Review of a minibinder against a Phytophthora cactorum integrase zinc-binding domain-containing protein

The starting design was a helical minibinder of 81 residues, modelled with its second and third helices against a mostly helical face of the target. That target was an integrase zinc-binding domain-containing protein from Phytophthora cactorum, and the sequence used may be a single domain of it. Nothing here rests on a measurement; every structure and every effect on binding was computed.

Target sequence: MAYRNDESLASLVRFLTAGKEAKSEWLSPRQRSRLHRYEWQDGLLYYRVEPHEPLRVVVPNDEDLKFDILQEAHDAPSSGHLGREKTFLSVSQAFWWTHMYKWVTLYVKTCETCQR

Starting design: MRFTEREVRRALRRHRRIFLRRMRRARTVRARFNVQWRFIEAIEDDLGVDFDEDEVRRLFDGPSPPVDRLVEIYRAAEARQ

Modelled complex:
């Protein structure tokens, strides 16, 4: 359900949940080459950046959800409006989505502009 | 060949007008962020570029980047592709 609005992620979930009925033609060549990085567990898609690193939750293509995650990581009282790098490190410990560093860059820039 | 100089400037003027209209209506930090991100996406999709982090910062350096600066930023991204 959560991944149905992104055809690329939906195809991955379909493949990972189909068992023996999975067909490689459901995936692009790029998806097939990276398939070993993905895991499906308890209704969520996970991504592994390197073989020995912890799994990260793949965030659905939902701008409001991504914004909420960044806001929580950056604006939390204990965090105190961290810079770009610390905000990225904080979010990336648990989450993954494409262009995440660019998202964080814009978020920190926007926050600085609004506080002025 | 993808686009003439005239086509690039026309597209950037159009995206800038849409961006400014939407920013005038954006009253929250979230709304402003969403307008800015969609401005990036719209240019990238329309003109076939992928802005890097420095280019993203330059796009929003000031309240309203002039078209000539948008062209300069686009050309930097295009050359890197």
């Amino acid at each position: 359900m959560a991944y149905r609005n992104d055809e690329s992620l939906a195809s991955l979930v379909r493949f990972l949940t189909a068992g023996k009925e999975a067909k490689s033609e459901w995936l692009s060549p790029r998806q097939r080459s990276r398939l070993h990085r993905y895991e499906w567990q308890d209704g969520l898609l996970y991504y592994r950046v390197e073989p020995h690193e912890p799994l990260r939750v793949v965030v659905p293509n939902d701008e409001d959800l991504k914004f909420d995650i960044l806001q929580e990581a950056h604006d939390a009282p204990s965090s105190g409006h961290l810079g770009r790098e610390k905000t990225f490190l904080s979010v990336s410990q648990a989450f993954w989505w494409t262009h995440m560093y660019k998202w964080v860059t814009l978020y920190v820039k926007t926050c600085e502009t609004c506080q002025r | 060949m993808r686009f003439t100089e005239r086509e690039v400037r026309r597209a950037l003027r159009r995206h800038r007008r849409i961006f400014l209209r939407r920013m005038r209506r954006a009253r929250t930090v979230r709304a402003r962020f969403n307008v800015q991100w969609r401005f990036i996406e719209a240019i990238e999709d329309d003109l076939g570029v992928d802005f890097d982090e420095d280019e993203v910062r330059r796009l929003f350096d000031g309240p309203s980047p002039p078209v000539d600066r948008l062209v300069e930023i686009y050309r930097a991204a295009e050359a890197r592709q």

At the centre of the interface, binder F33 lay against target F67, W103, L106 and Y107, and binder W37 against target H99, K102, W103 and L106. Binder Q36, V56 and F60 also gathered around target L106. Charge pairs flanked this hydrophobic patch: binder R30 formed salt bridges with target D64 and D68, binder R38 with target E63, and binder E44 and D50 with target K102. Each round applied a mutation, chosen by a script, to the best design so far.

Round 1. With E44→D in helix 2, computed binding went down. Binder E44 had formed a salt bridge with target K102, and the variant could not be placed reliably on the target. Aspartate keeps the charge but is one methylene shorter, so reach probably mattered for this pairing. E44 stayed.

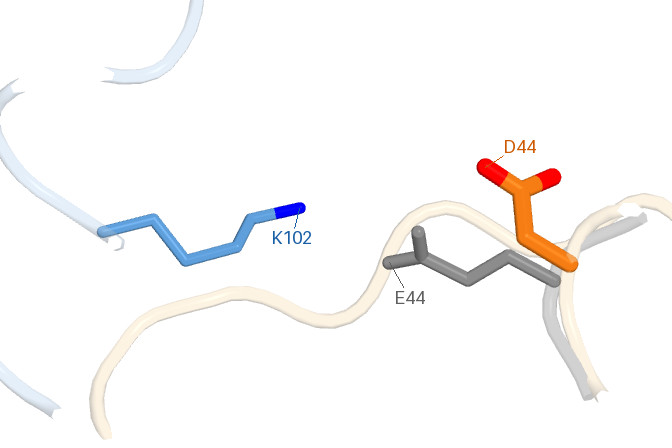
E44→D near target K102, with the variant overlaid on the earlier design's pose, the old side chain in gray, the new one in orange and the target residue in blue. These views use one predicted model apiece and draw its polar contacts as dashes; a bond that most other predictions lack is treated as absent in the text.

Round 2. E53→F in helix 3 was predicted to bind worse. The glutamate had rested against target Y101 and T105, whereas the phenylalanine variant had no dependable binding position. An aromatic ring might seem a natural partner for a tyrosine, but this site may have been too tight or too exposed for one. The mutation was dropped.

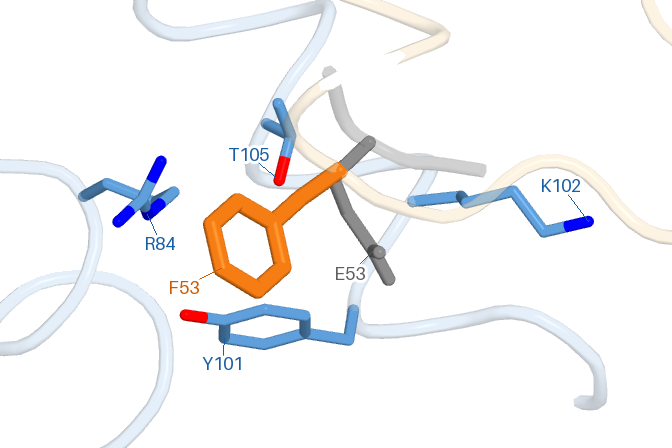
E53→F, with target R84, Y101, K102 and T105.

Round 3. F33→Y in helix 2 was expected to give a weaker binder and was set aside. The phenylalanine had sat among target F67, W103, L106 and Y107, and with tyrosine the arrangement of the complex became uncertain. The added hydroxyl may have crowded this largely nonpolar pocket, or been buried without a hydrogen-bond partner.

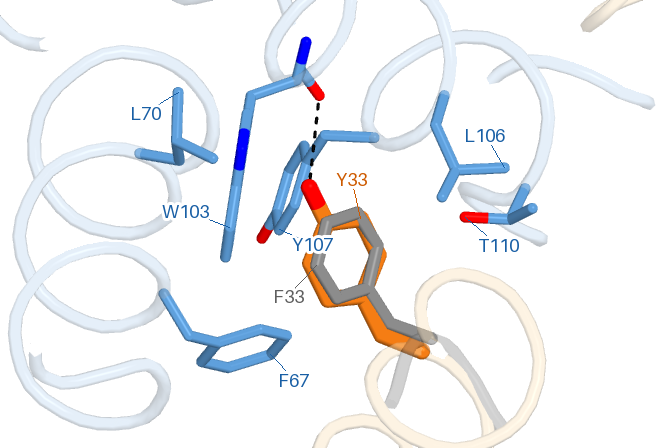
F33→Y among target F67, L70, W103, L106, Y107 and T110.

Round 4. F33→L sent computed binding sharply down. No trustworthy model of the complex emerged, so the leucine's contacts could not be read. Leucine is hydrophobic, but it is smaller than phenylalanine and lacks the flat ring that had met target F67, W103 and Y107. Together with the tyrosine result, this suggested a pocket selective for shape, and F33 was retained.

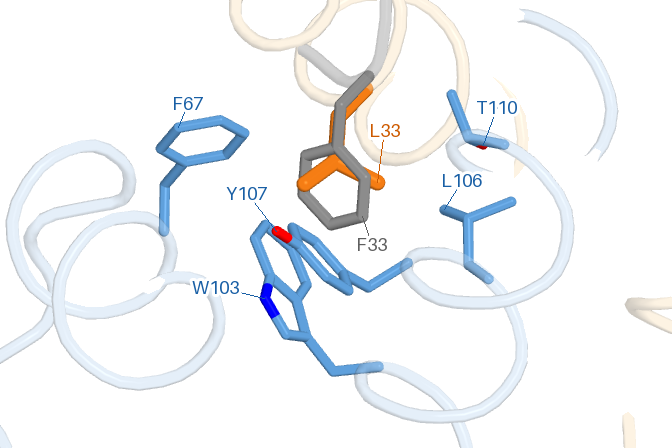
F33→L, with target F67, W103, L106, Y107 and T110.

Round 5. The F60→K variant was predicted to bind worse. Binder F60, on helix 3, had leaned on target L106, and the lysine version found no well-defined position. A flexible, charged side chain was probably a poor cover for that leucine, and nearby target K109 may have repelled it. F60 was kept.

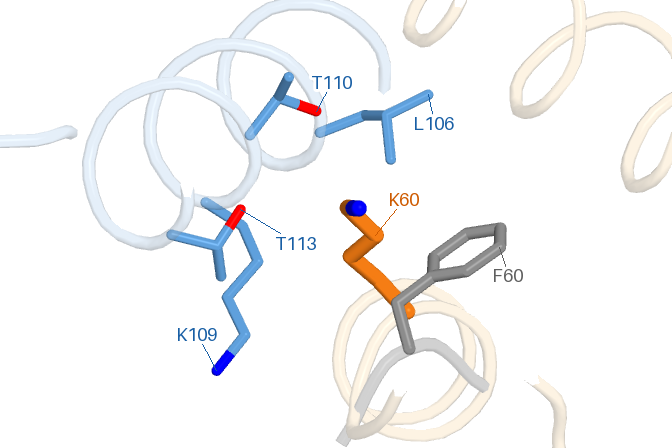
F60→K beside target L106, K109, T110 and T113.

Round 6. R69→A left computed binding essentially unchanged. Neither the arginine nor the alanine at this helix 4 position made a lasting contact with the target, which fitted the neutral result. The mutation was not adopted.

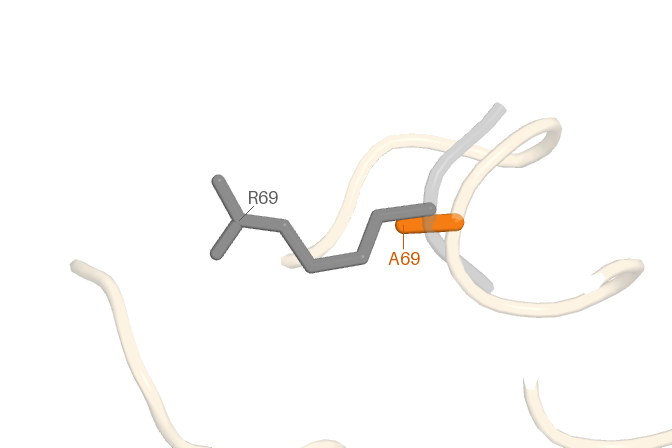
R69→A, with no target residue near enough to be drawn.

Round 7. E44→A was expected to make a much weaker binder. Alanine removed the carboxylate that had paired with target K102, and the binder's placement became unreliable. The penalty exceeded that of aspartate in round 1, suggesting that a shortened acid preserved part of the glutamate's contribution. E44 again stayed.

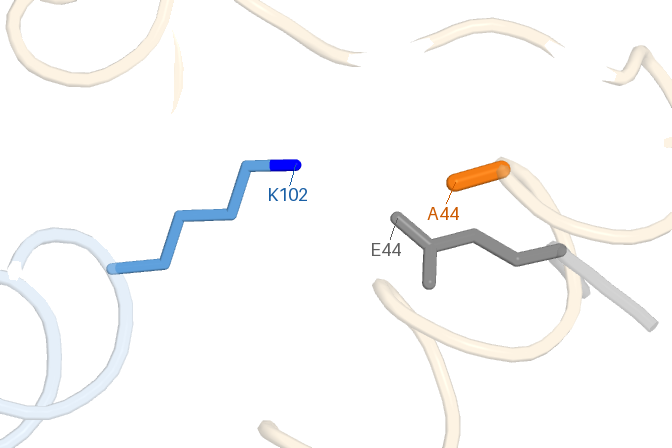
E44→A and target K102.

Round 8. After F51→Y, in the loop between helices 2 and 3, computed binding fell. Binder F51 had hydrogen-bonded to target K102 through its backbone, which tyrosine could in principle also do, yet the variant gave no convincing complex. The contacts did not explain the loss, though the hydroxyl may have disturbed the loop. The starting design remained the best design so far.

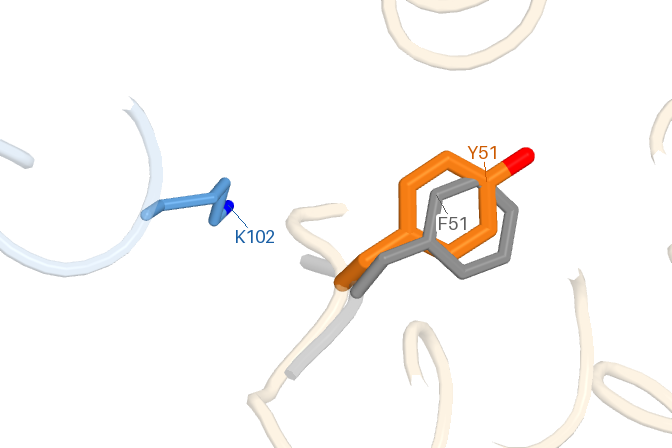
F51→Y near target K102, with the variant overlaid on the earlier design's pose.

Round 9. I73→V in helix 4 was predicted to bind better, and the variant became the best design so far. Neither side chain touched the target consistently. Elsewhere, binder V29 shifted from target C114 to F67, and binder N34 gained a hydrogen bond to target D64. The effect was presumably indirect, with the loss of a methyl group perhaps letting the binder's helices settle differently.

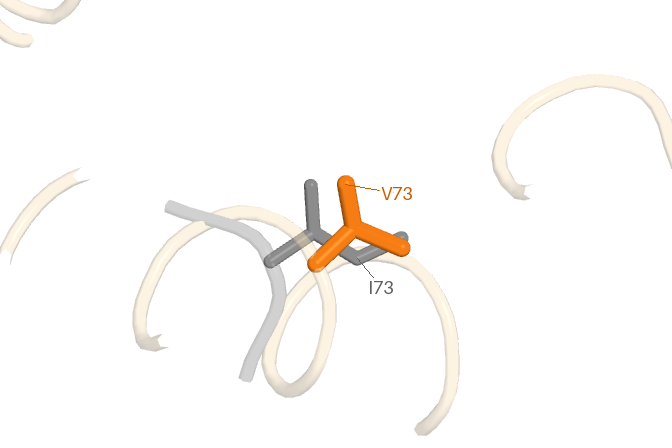
I73→V, with no target residue within drawing distance.

Round 10. D61→A, made on the design carrying V73, lowered computed binding and was discarded. Binder D61, in the loop after helix 3, had only grazed target K109. Alanine made no persistent contact, while binder V29 regained its contact with target C114. Even a loose attraction between the aspartate and the lysine may have been useful.

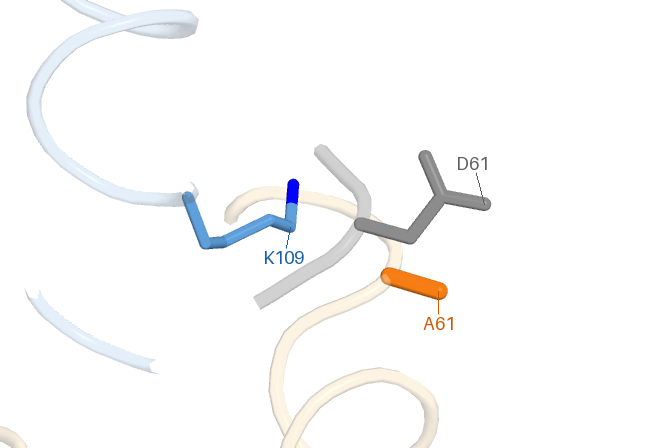
D61→A beside target K109.

Round 11. F33→L, now in the presence of V73, was predicted to bind far worse. As in round 4, removing the ring from among target F67, W103, L106 and Y107 left the complex ill-defined. The change in helix 4 had apparently not relaxed the need for phenylalanine, which stayed.

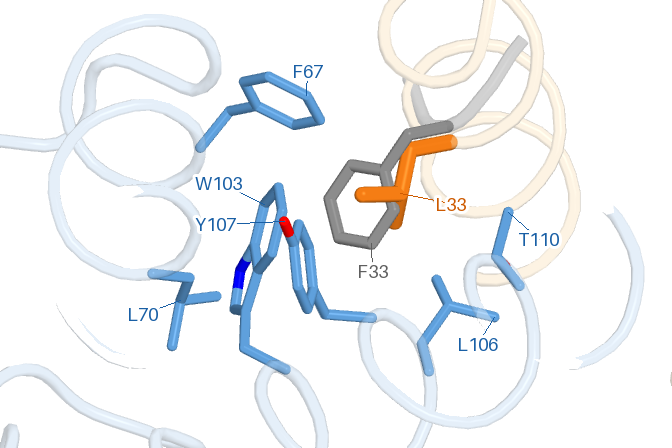
F33→L among target F67, L70, W103, L106, Y107 and T110.

Round 12. With R30→M in helix 2, computed binding dropped steeply. The arginine had formed salt bridges with target D64 and D68, hydrogen-bonded to the D64 backbone and lain against F67. The methionine variant could not be positioned with any certainty. Methionine offers a long nonpolar chain but no charged, hydrogen-bonding tip, so the polar interactions were the likely loss. R30 was retained.

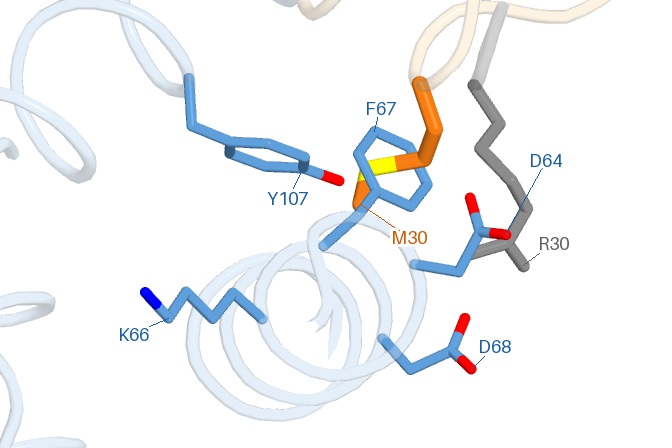
R30→M near target D64, K66, F67, D68 and Y107, with the variant overlaid on the earlier design's pose.

Round 13. N34→L in helix 2 was expected to give a stronger binder and was carried forward with V73. The asparagine's hydrogen bond to target D64 gave way to leucine packing against target E63 and W103, while binder V29 lost touch with target F67. A surface hydrogen bond competes with water and often yields little. Extending the hydrophobic patch over the tryptophan and the aliphatic part of the glutamate was probably worth more.

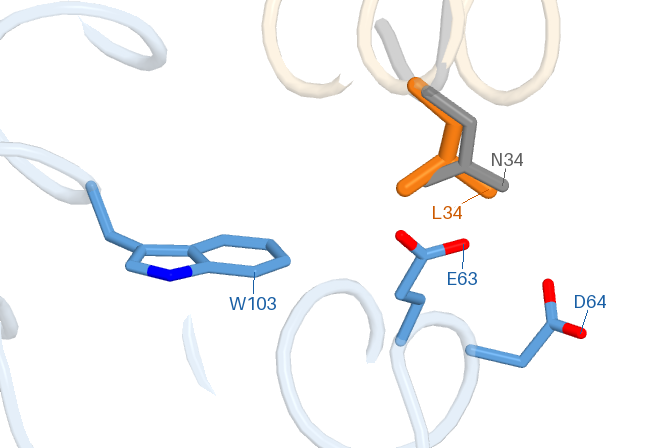
N34→L, with target E63, D64 and W103.

Round 14. V29→R in helix 2 raised computed binding. Valine had only brushed target F67 and C114. Arginine lay along target F67 and Y107 and hydrogen-bonded to the Y107 backbone and to T110. Further packing appeared between binder Q36 and target T110, binder I40 and target L106, and binder R57 and target K109. The long side chain seemed to supply both a surface for the aromatic rings and a polar tip for the groups beyond, perhaps seating the whole binder more closely. R29 joined L34 and V73 in the best design so far.

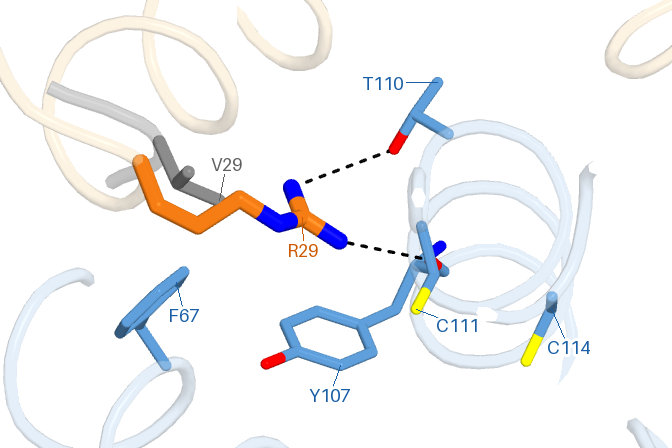
V29→R among target F67, Y107, T110, C111 and C114.

Round 15. D61→A, applied to this newer design, was predicted to bind worse. By then binder D61 had a salt bridge with target K109, which alanine could not maintain. Binder R29 gained a salt bridge with target D75 but left F67, and the packing of binder Q36 on target T110 and binder I40 on target L106 disappeared. Both tests of this mutation pointed to a useful charge pair at the edge of the interface, and D61 stayed.

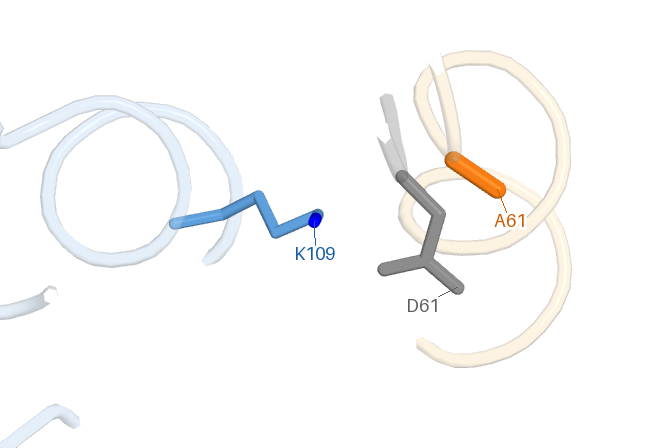
D61→A and target K109.

Round 16. F60→Y was predicted to bind about as well as the best design so far. Tyrosine preserved the contact with target L106 and also reached T110. Unlike position 33, this site accepted a hydroxyl, possibly because it was more open. The extra contact brought no clear gain, and F60 was kept.

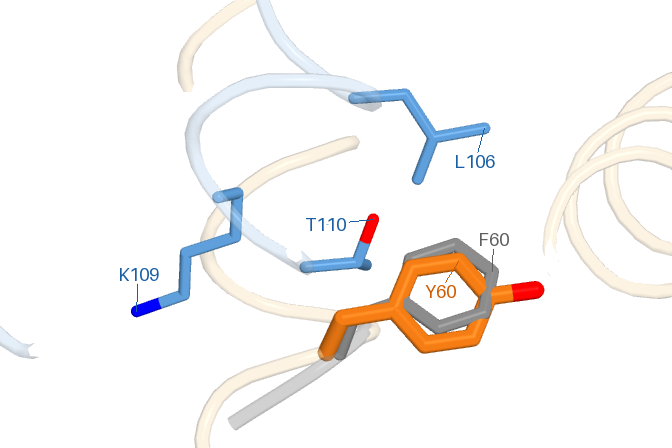
F60→Y beside target L106, K109 and T110.

Round 17. With F60→W, computed binding held roughly level, and the mutation was not taken up. Tryptophan reached target K109 and T110 as well as L106, but binder Q36 lost its contact with target L106, and binder R57 its contact with target K109. These gains and losses may have cancelled. Set against the lysine of round 5, the results suggested that position 60 suited an aromatic ring without much regard to its size.

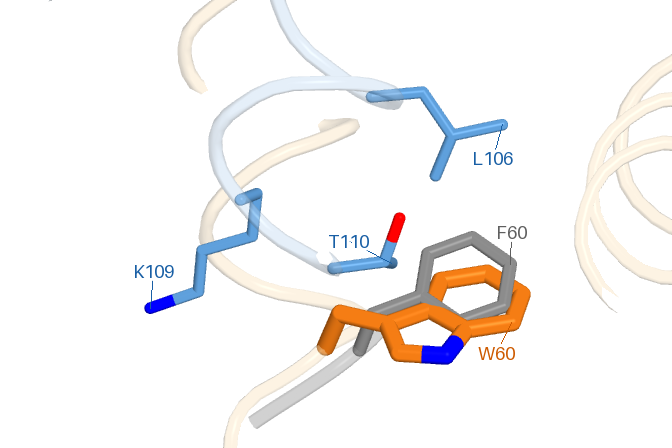
F60→W, with target L106, K109 and T110.

Round 18. L34→E was expected to be a far weaker binder. Leucine had lain against target E63 and W103, whereas glutamate gave up that packing and put a negative charge close to E63. Binder R29 traded target F67 for D75, and binder Q36 and I40 lost the same contacts as in round 15. Charge repulsion and the loss of hydrophobic cover probably acted together. L34 remained.

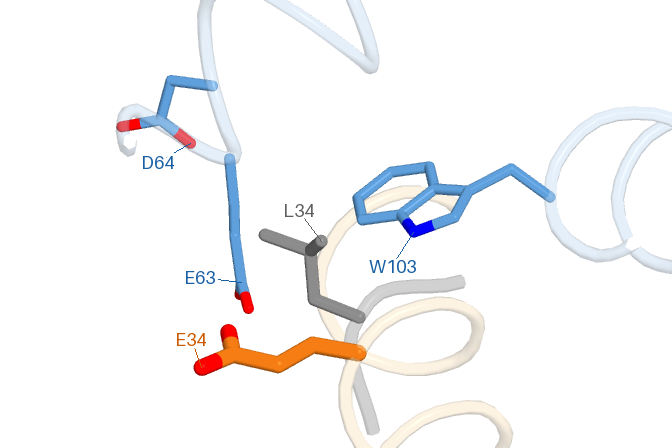
L34→E near target E63, D64 and W103.

Round 19. W37→Q in helix 2 brought a large fall in computed binding and was rejected. Tryptophan had spanned target H99, K102, W103 and L106, and glutamine kept only W103. The shifts at binder R29, Q36 and I40 recurred, and a new contact between binder F33 and target L70 did not make up the difference. The smaller, polar side chain most likely could not replace the broad surface of the indole.

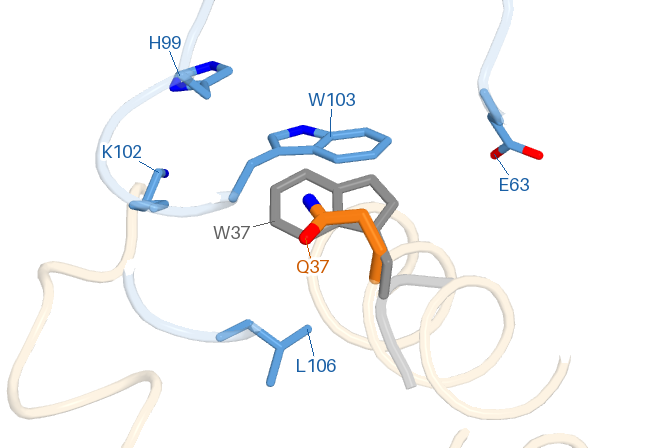
W37→Q among target E63, H99, K102, W103 and L106.

The best design overall was the one reached in round 14, carrying V29→R + N34→L + I73→V. It was predicted to bind far better than the starting design, and its interface was modelled with confidence.

Final design: MRFTEREVRRALRRHRRIFLRRMRRARTRRARFLVQWRFIEAIEDDLGVDFDEDEVRRLFDGPSPPVDRLVEVYRAAEARQ

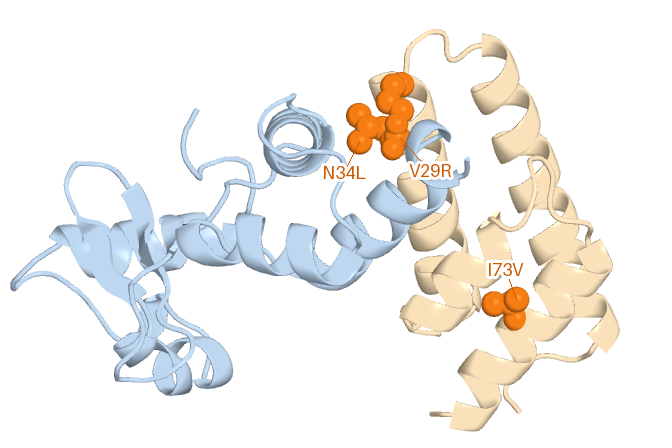
The whole final complex, with the target in pale blue, the binder in pale orange and the side chains that differ from the start as orange spheres.

The predictions favored a binder that covered the target's hydrophobic patch of F67, W103, L106 and Y107 with well-fitted side chains. On binder helix 2, that meant phenylalanine at 33, tryptophan at 37 and leucine at 34, with arginine at 29 adding both packing and hydrogen bonds. On helix 3, phenylalanine, tyrosine and tryptophan served about equally at 60. Away from the interface, valine was preferred to isoleucine at 73.

Around that patch, the predictions favored complementary charges with enough reach: binder R30 for target D64 and D68, binder E44 for target K102, and binder D61 for target K109. They argued against neutralizing any of these binder residues, shortening E44, or placing glutamate at 34, glutamine at 37 or lysine at 60. They also disfavored phenylalanine at 53 and several seemingly mild swaps, namely leucine or tyrosine at 33 and tyrosine at 51. Other contacting binder residues, including R38 and D50, were never varied, and neither were E41 and R57, which remained close to the like charges of target E63 and R84.